# Mutating a nanobody against HypA

The target was the hydrogenase maturation factor HypA from Chroococcales.

Target sequence: MHEISLMEETLTIILETAQKENAVKIHRLNMRIGAVSGVVPEALQFAFDVTTQGTIAADAQLNIELVPTLCHCTECNRKFAPIDIIYQCECGSLNNKIIQGKEIEIVSLEIS

Starting nanobody, numbered sequentially along the chain: QVQLVETGGGLVQPGGSLRLSCTASGFTFSDYFMNWVRQAPGKGLEWLSLISGSGGSISYADSVKGRFTISRDNAKNTLYLQMNSLQPDDTAVYFCARIDPEKRGGIIIIGRHWGQGTQVTVSS

Computed backbone of the complex, before any changes:
Amino acid sequence: MHEISLMEETLTIILETAQKENAVKIHRLNMRIGAVSGVVPEALQFAFDVTTQGTIAADAQLNIELVPTLCHCTECNRKFAPIDIIYQCECGSLNNKIIQGKEIEIVSLEIS
Amino acid sequence: QVQLVETGGGLVQPGGSLRLSCTASGFTFSDYFMNWVRQAPGKGLEWLSLISGSGGSISYADSVKGRFTISRDNAKNTLYLQMNSLQPDDTAVYFCARIDPEKRGGIIIIGRHWGQGTQVTVSS
Repeated sequence: MHEISLMEETLTIILETAQKENAVKIHRLNMRIGAVSGVVPEALQFAFDVTTQGTIAADAQLNIELVPTLCHCTECNRKFAPIDIIYQCECGSLNNKIIQGKEIEIVSLEIS
Repeated sequence: QVQLVETGGGLVQPGGSLRLSCTASGFTFSDYFMNWVRQAPGKGLEWLSLISGSGGSISYADSVKGRFTISRDNAKNTLYLQMNSLQPDDTAVYFCARIDPEKRGGIIIIGRHWGQGTQVTVSS
């Protein structure tokens, strides 16, 4: 499952980082997940619950900030939010680039 | 000044191979986790591989496991991605990134420094 592999990489980073700071516990992991990143937040939560068992993050809370999609129209230079799967600017153009909504980011962790 | 410069991208036929390099400067390279990440046209960022500062811990996304190999040469301050058995779905801009933790009391902020990216196009 893609979300399990992502969380295993995430845990490698946060556990080593926390260990370097001599943390005894991780209380919270904050992540930003874009709406069109391909990551399903509920599956990521499940992966977190499973992969943290037996670690200093076992009782930690996963906080997911969902980042909405924002597009830049290359015809009229307006920014717009697509509705569902429709990537069309108010000017009628289908020519755009996604400028927000693809995030997969570890933001921070809270430790003691 | 932290600087990451990717090279080695290009056009390659399906089934081909390519090696990406990421040259680092402005920091103690061996102290940091390094990442390869890609972004295909119209798709989100896809984490590909992670390597610890020493090179002792390595992980891969399922989509590239067995085909891609991450490595580093700490004496040359260079991160590598060997890509084999390339397919059209591997077409993307490939980025290296430094994982940049910073402790602020009881919180560790996980920052990133990104390279400019290098284009890989797999097409017949």

Every effect reported here rests on a computed assessment of a predicted structure, and nothing was measured.

## The target helix and its neighbouring strand

The first variant, p.Asp31Glu + p.Leu50Asp + p.Ser52Ala, ranked far lower than the starting design. The binder's Leu50 had rested against Glu9 and Ile13 of the target helix, whereas its Asp31 and Ser52 had only grazed target Lys20 and Glu16, respectively. The variant could not be placed reliably. Trading a hydrophobic contact for a carboxylate beside a glutamate was the likeliest cause, and the starting design remained the running best.

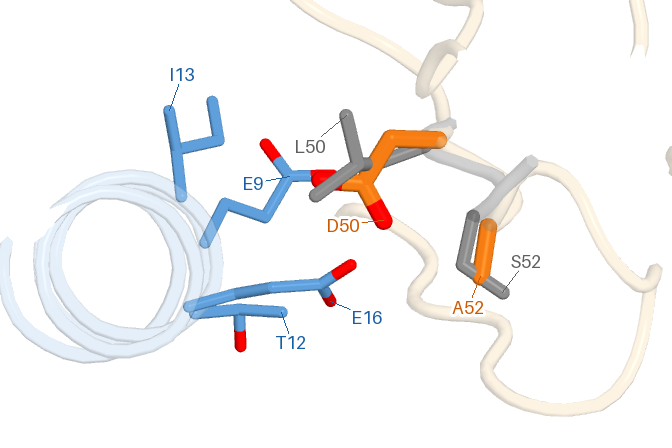
p.Leu50Asp + p.Ser52Ala laid onto the earlier pose, with old side chains gray, new ones orange, and target Glu9, Thr12, Ile13 and Glu16 blue. In every panel, a dashed line is a polar contact in that particular model; a bond that most other predictions lack is treated as absent in the text.

With p.Pro101Tyr + p.Gly106Asn in CDR3, predicted affinity increased, and this variant became the running best. The proline had contacted only target Thr17. Tyrosine kept that contact and also reached target Glu21, lying against it and forming a hydrogen bond. Binder residue 106 held the same backbone hydrogen bond to target Ile111 as before. In the framework, Trp47 gained contacts with target Glu9 and Ile106, and the Ala61 backbone bonded to that glutamate. Tyrosine's longer reach and polar tip offered a plausible explanation, although neither mutation was tested alone.

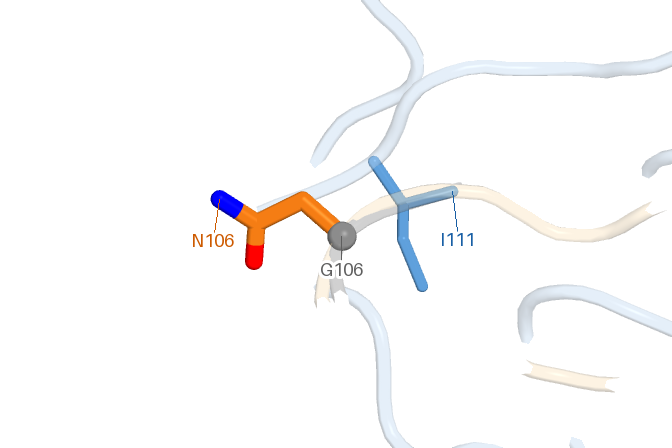
p.Gly106Asn beside target Ile111.

Adding p.Phe33Tyr + p.Tyr101Lys + p.Ile110Thr was predicted to be very harmful, and no dependable binding mode emerged. Besides removing the new tyrosine, the variant added a hydroxyl to the ring that had covered target Thr12 and Glu16. The binder's Ile110 had paired its backbone with target Val107 while its side chain nestled against target Ile106 and Leu109. Threonine, though also branched, was probably too small and polar for those neighbours.

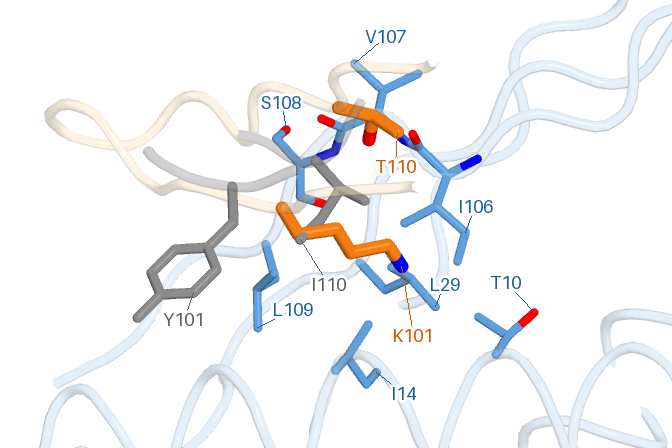
p.Ile110Thr + p.Tyr101Lys laid onto the earlier pose, with target Ile14, Ile106, Val107 and Leu109.

The modelled interface deteriorated sharply with p.Phe33Asn + p.Asn35Arg in CDR1. The binder's Phe33 had lain across target Thr12 and Glu16, while its Asn35 had no consistent partner. The variant's placement was uncertain, so either losing the ring or crowding the area with a long, charged arginine could have been responsible.

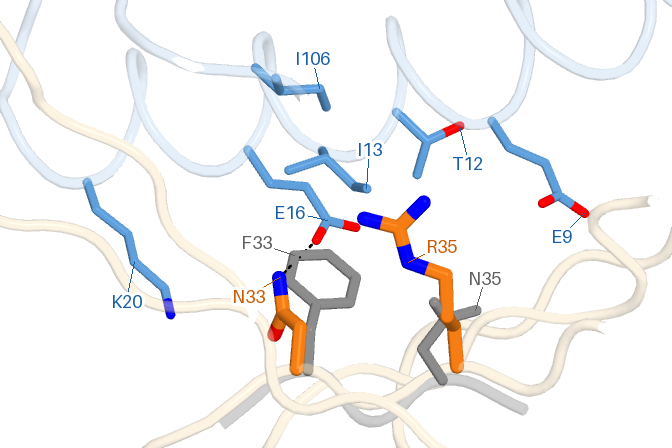
p.Phe33Asn + p.Asn35Arg near target Glu9, Thr12, Ile13 and Glu16.

## CDR3 along the strand edge

The variant p.Ile109Trp + p.Arg112Phe was predicted to boost binding and became the running best. Where isoleucine had merely brushed target Val107 and Ser108, tryptophan lay firmly against both, suggesting that a broad ring covered this stretch of strand better. Binder residue 112 exchanged a faint contact with target Ile104 for an equally faint one with target Ile106. Elsewhere, the binder's Lys103 gained contact with target Ile111, and its Ala61 lost the bond to target Glu9. The two mutations' contributions could not be separated.

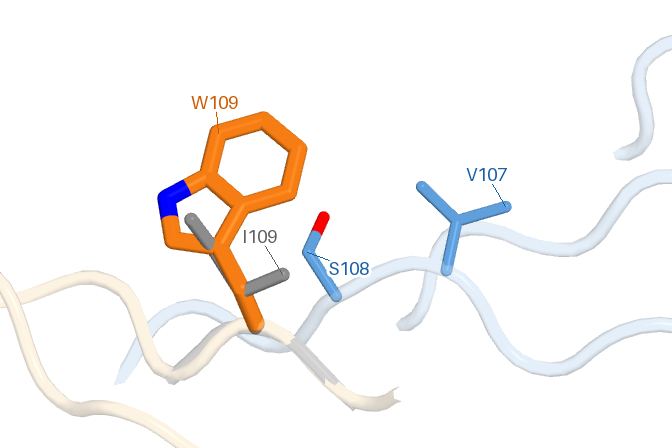
p.Ile109Trp with target Val107 and Ser108.

Predicted affinity decreased steeply with p.Lys103His + p.Ile107Met. Lysine had spanned target Glu21 and Ile111, whereas the shorter histidine hydrogen-bonded to the glutamate and no longer reached the isoleucine. Methionine kept its predecessor's contact with target Glu110 and added target Leu109. However, the binder's Tyr101 lost its hydrogen bond, its Phe33 and Trp47 lost some contact, and its Asp62 approached the like-charged target Glu8. The whole nanobody seemed to have shifted unfavorably.

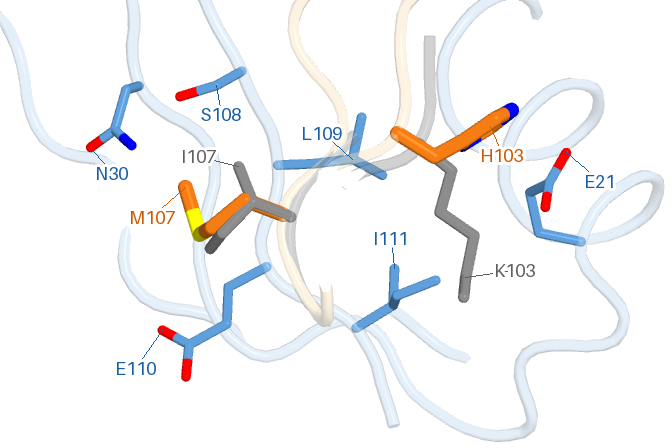
p.Lys103His + p.Ile107Met with target Glu21, Leu109, Glu110 and Ile111.

Next, p.Tyr101Pro + p.Ile107Tyr ranked far below the running best. The new tyrosine added a hydrogen bond to the existing contact with target Glu110, but the restored proline touched target Thr17 without reaching Glu21. Framework Trp47 also came away from target Leu6, Ile104 and Ile106. New contacts with target Lys20 and Val107 apparently could not make up for these losses.

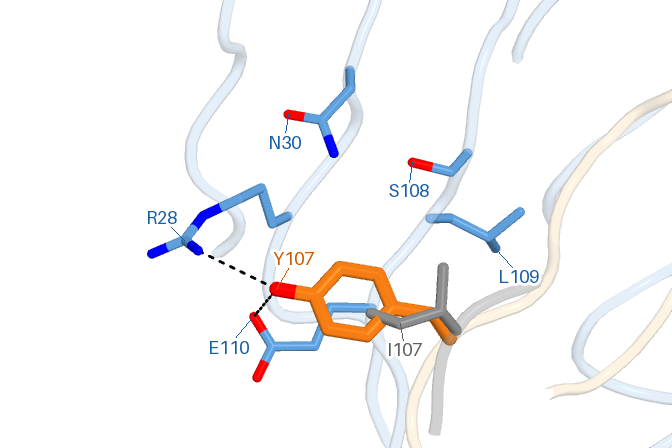
p.Ile107Tyr near target Arg28, Asn30 and Glu110.

The pair p.Phe33Ser + p.Ile107Val was predicted to diminish binding greatly. Serine hydrogen-bonded to target Glu16 but gave up the ring's coverage of the helix. Valine only skimmed target Ser108 to Glu110, where isoleucine had sat firmly against the glutamate. The binder's Tyr101 gained contact with target Lys20 but lost its bond to target Glu21. Both replacements were smaller and probably left the interface less well filled.

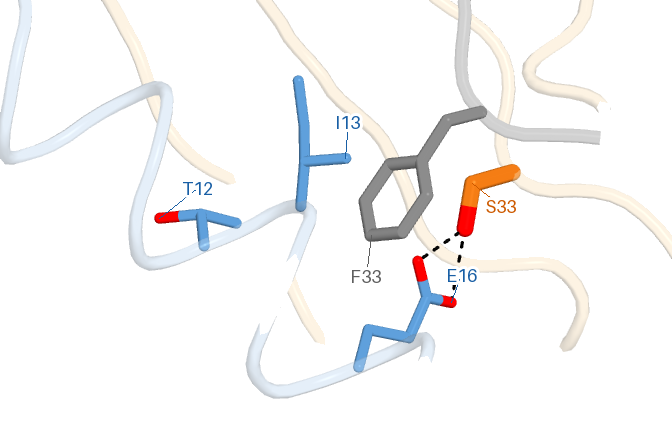
p.Phe33Ser facing target Thr12, Ile13 and Glu16.

## The loops around the helix face

Combining p.Tyr101Pro + p.Gly111Pro + p.Phe112Ser was predicted to be strongly harmful, with no trustworthy model of the complex. Of the replaced binder residues, only Tyr101 had made substantial contact, with target Thr17 and Glu21. Gly111 had lacked a steady partner, and Phe112 had just brushed target Ile106. Beyond the loss of the tyrosine, the prolines may have restricted the shape of CDR3.

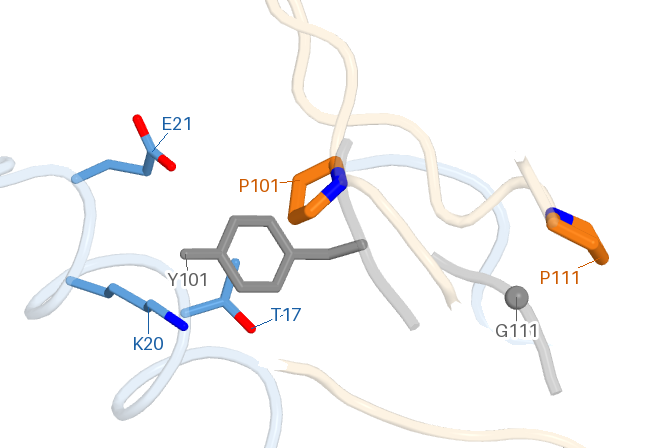
p.Tyr101Pro + p.Gly111Pro with target Thr17, Lys20 and Glu21.

With p.Asp31Glu + p.Leu50Tyr + p.Ile108Met, the modelled interface deteriorated markedly. Binder residue 31 stayed at the fringe, near target Lys20. Methionine preserved the isoleucine's contacts with target Thr17, Glu21, Leu109 and Ile111, kept the backbone pairing, and added target Ala18. Tyrosine retained the leucine's contact with target Thr12 but lost Ile13, and framework Trp47 lost target Leu6 and Ile104. A bulkier, more polar residue 50 may have fitted poorly against the helix.

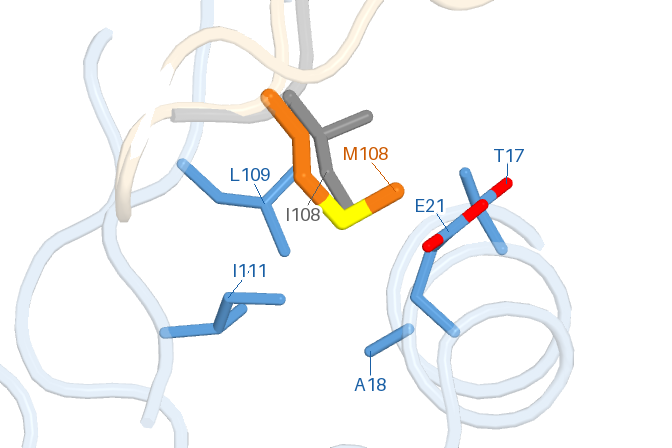
p.Ile108Met among target Thr17, Ala18, Glu21, Leu109 and Ile111.

The variant p.Phe33Asn + p.Ser57Gly ranked much lower and could not be positioned with confidence. The binder's Ser57 had made only glancing contact with target Glu16, so suspicion fell mainly on removing the ring from target Thr12 and Glu16. Glycine might also have made CDR2 more flexible.

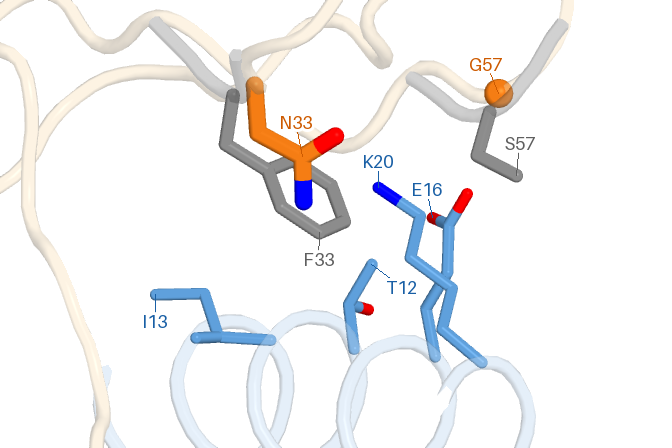
p.Phe33Asn + p.Ser57Gly laid onto the earlier pose, near target Thr12, Ile13, Glu16 and Lys20.

For p.Tyr101Pro + p.Asn106Gly + p.Ile107Tyr, predicted affinity decreased substantially. Glycine kept the backbone bond to target Ile111 but lost a hydrogen bond that asparagine had been making to target Glu110. The new tyrosine bonded to that glutamate instead, while proline again left target Glu21 uncovered. The binder's Trp47 and Lys103 lost target Ile104 and Ile111, respectively. Restoring glycine thus did not rescue the proline and tyrosine pair tried earlier.

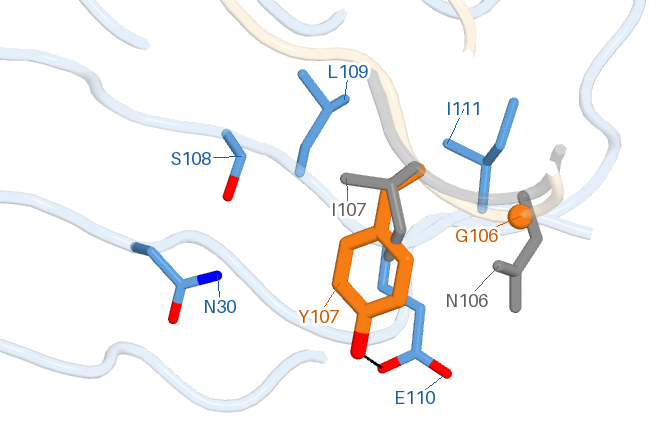
p.Asn106Gly + p.Ile107Tyr beside target Leu109, Glu110 and Ile111.

The combination p.Ile99Val + p.Glu102Phe + p.Gly111Ser was predicted to be helpful and was carried forward as the running best. Valine touched target Ile13 just as isoleucine had, and binder residues 102 and 111 had no steady target contact before or after. The visible gain was that the binder's Phe112 now also settled against target Ile13. The mutated residues' own contacts did not explain the result, though a subtle reshaping of CDR3 was possible.

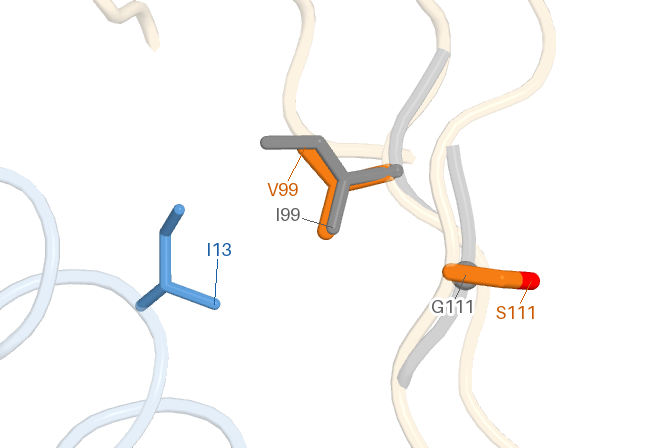
p.Ile99Val + p.Gly111Ser with target Ile13.

## The groove between helix and strand

The variant p.Leu50Tyr + p.Tyr101Leu + p.Ile108Leu was predicted to diminish binding severely, and its position on the target was unresolved. It disturbed several well-seated binder residues: Leu50 on target Glu9, Thr12 and Ile13, Tyr101 on target Thr17 and Glu21, and Ile108 between helix and strand. Leucine could not replace the tyrosine's hydrogen bond, but the changes in shape at the other sites may have mattered as much.

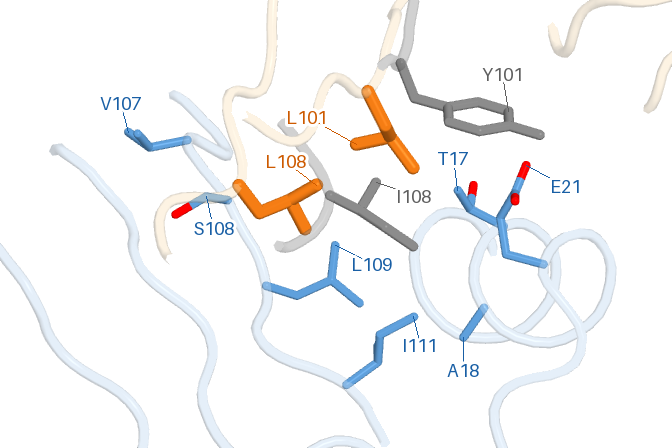
p.Tyr101Leu + p.Ile108Leu laid onto the earlier pose, with target Thr17, Glu21, Leu109 and Ile111.

With p.Tyr101Val + p.Ile107Phe + p.Trp109Ile, the design ranked far lower. Valine scarcely reached target Thr17 and lost Glu21, while the restored isoleucine again only grazed target Val107 and Ser108. Phenylalanine maintained the contact with target Glu110. The binder's Lys103 formed a salt bridge with target Glu21 but left target Ile111. That charge pair seemed a poor exchange for the surface covered by tyrosine and tryptophan.

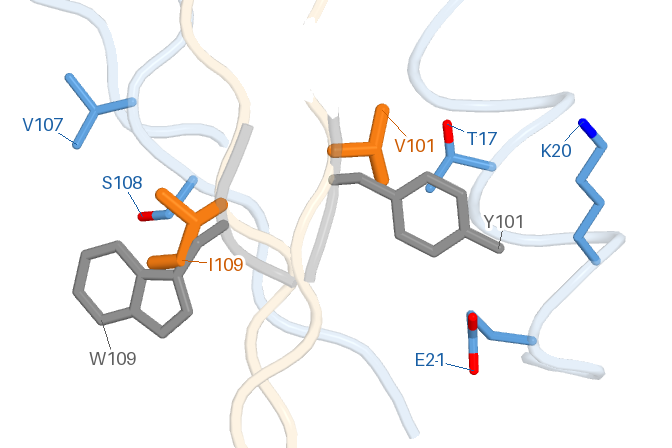
p.Tyr101Val + p.Trp109Ile with target Thr17, Glu21, Val107 and Ser108.

The modelled interface deteriorated greatly with p.Ser59Asn + p.Ile108Phe. Asparagine hydrogen-bonded to target Thr12, where serine had only brushed target Glu9. Phenylalanine touched the same groove residues as isoleucine, but the backbone hydrogen bond to target Leu109 disappeared. The binder's Lys103 and Phe112 also lost target Ile111 and Ile13, respectively. The ring may have been bulky enough to lift CDR3 away from the strand.

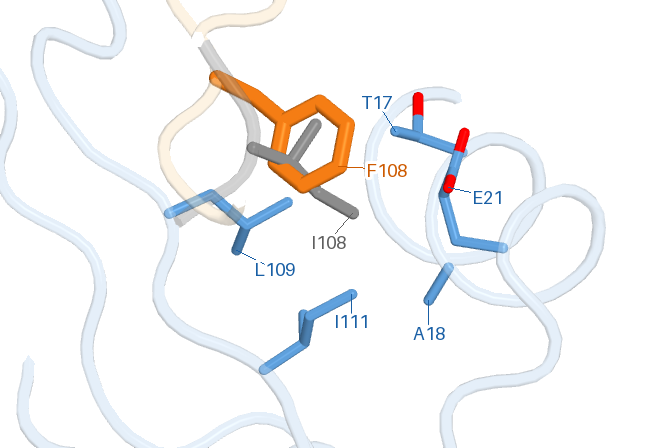
p.Ile108Phe among target Thr17, Ala18, Glu21, Leu109 and Ile111.

Introducing p.Asn106Arg + p.Ile108Tyr was predicted to be very harmful and left no reliable binding geometry. The original residues had paired their backbones with target Ile111 and Leu109, respectively. The result fitted the idea that an aromatic ring at binder position 108 crowded the groove, although arginine could have contributed.

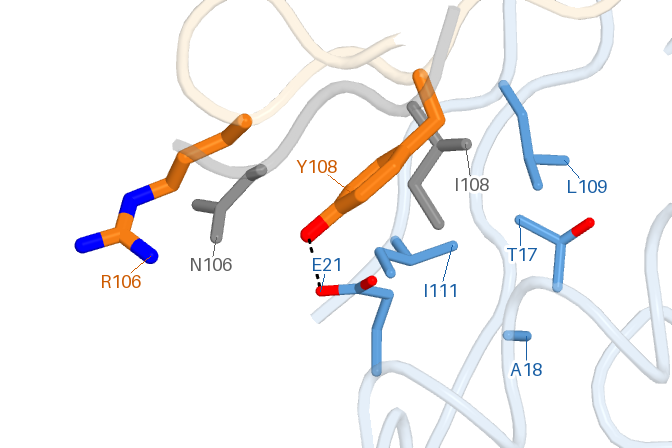
p.Asn106Arg + p.Ile108Tyr with target Thr17, Glu21, Leu109 and Ile111.

## The surface around target Ile13

Predicted affinity decreased sharply with p.Phe33Lys + p.Asn35Ala. Lysine formed a salt bridge with target Glu16 in place of the ring's contacts with target Thr12, Ile13 and Glu16. Alanine removed a hydrogen bond to target Glu9 that the asparagine made in the running best. Framework Trp47 also lost target Leu6, Ile104 and Ile106. Even on this acidic helix, a complementary charge apparently could not compensate.

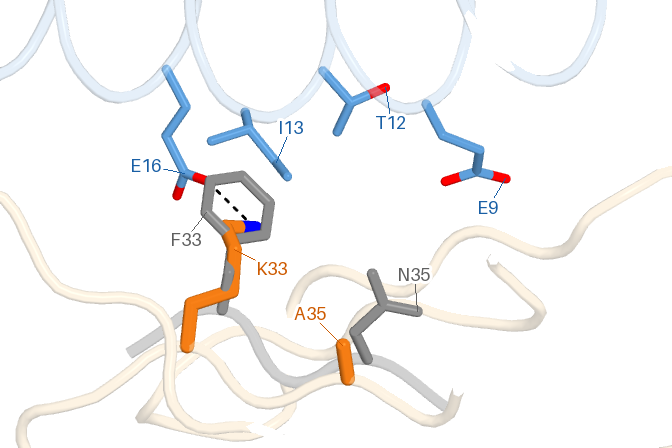
p.Phe33Lys + p.Asn35Ala facing target Glu9, Thr12, Ile13 and Glu16.

The variant p.Leu50His + p.Ile107Tyr + p.Ile110Arg ranked far lower, and no convincing complex was predicted. Histidine replaced the leucine on target Glu9, Thr12 and Ile13, and tyrosine replaced the isoleucine on target Glu110. Arginine brought a charge to the site beside target Ile106 and Leu109. That looked like the clearest chemical mismatch, but its effect was not isolated.

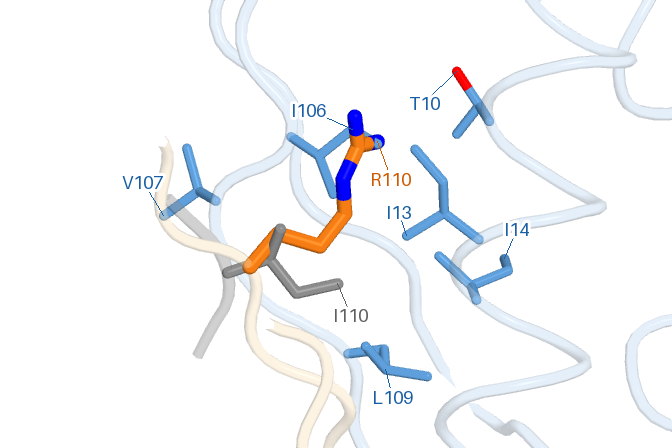
p.Ile110Arg laid onto the earlier pose, with target Ile13, Ile14, Ile106 and Leu109.

## The whole interface

The best design overall carried p.Ile99Val + p.Pro101Tyr + p.Glu102Phe + p.Gly106Asn + p.Ile109Trp + p.Gly111Ser + p.Arg112Phe. It ranked far higher than the starting nanobody, and its interface was predicted with confidence.

Final sequence: QVQLVETGGGLVQPGGSLRLSCTASGFTFSDYFMNWVRQAPGKGLEWLSLISGSGGSISYADSVKGRFTISRDNAKNTLYLQMNSLQPDDTAVYFCARVDYFKRGNIIWISFHWGQGTQVTVSS

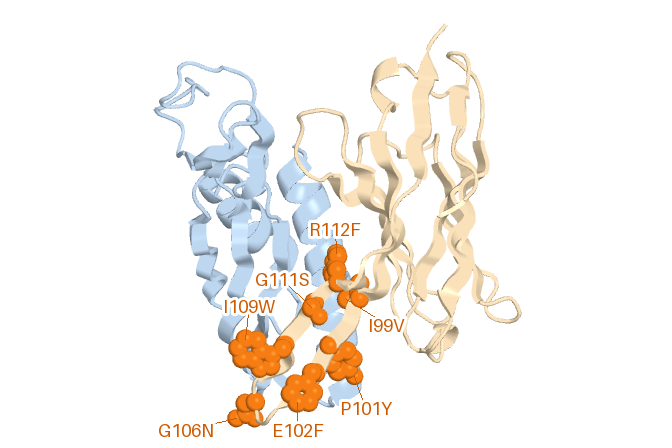
The final complex, with HypA pale blue, the nanobody pale orange and side chains that differ from the start as orange spheres.

The predictions favored a CDR3 that paired with HypA's strand edge, with the backbones of binder residues 106, 108 and 110 bonded to target Ile111, Leu109 and Val107. Isoleucine was preferred at binder positions 108 and 110, against the hydrophobic groove, and at 107, against target Glu110. Large aromatics suited the flanks, with binder Tyr101 reaching target Thr17 and Glu21 and binder Trp109 covering target Val107 and Ser108.

On the helix, the favored binder surrounded target Ile13 with the nonpolar Phe33, Leu50, Val99 and Phe112, while its Asn35 hydrogen-bonded to target Glu9. Framework Trp47 bridged target Leu6 and Glu9 to target Ile104 and Ile106, and many lower-ranked variants weakened that contact.

Because every variant combined mutations, the preferences at single positions remained inferences. Within that limit, the predictions argued against polar or charged replacements at binder positions 33, 50 and 110, aromatic rings at 108, and smaller side chains at 101 and 109. They also disfavored gaining a hydrogen bond or salt bridge at the cost of close nonpolar contact or backbone pairing.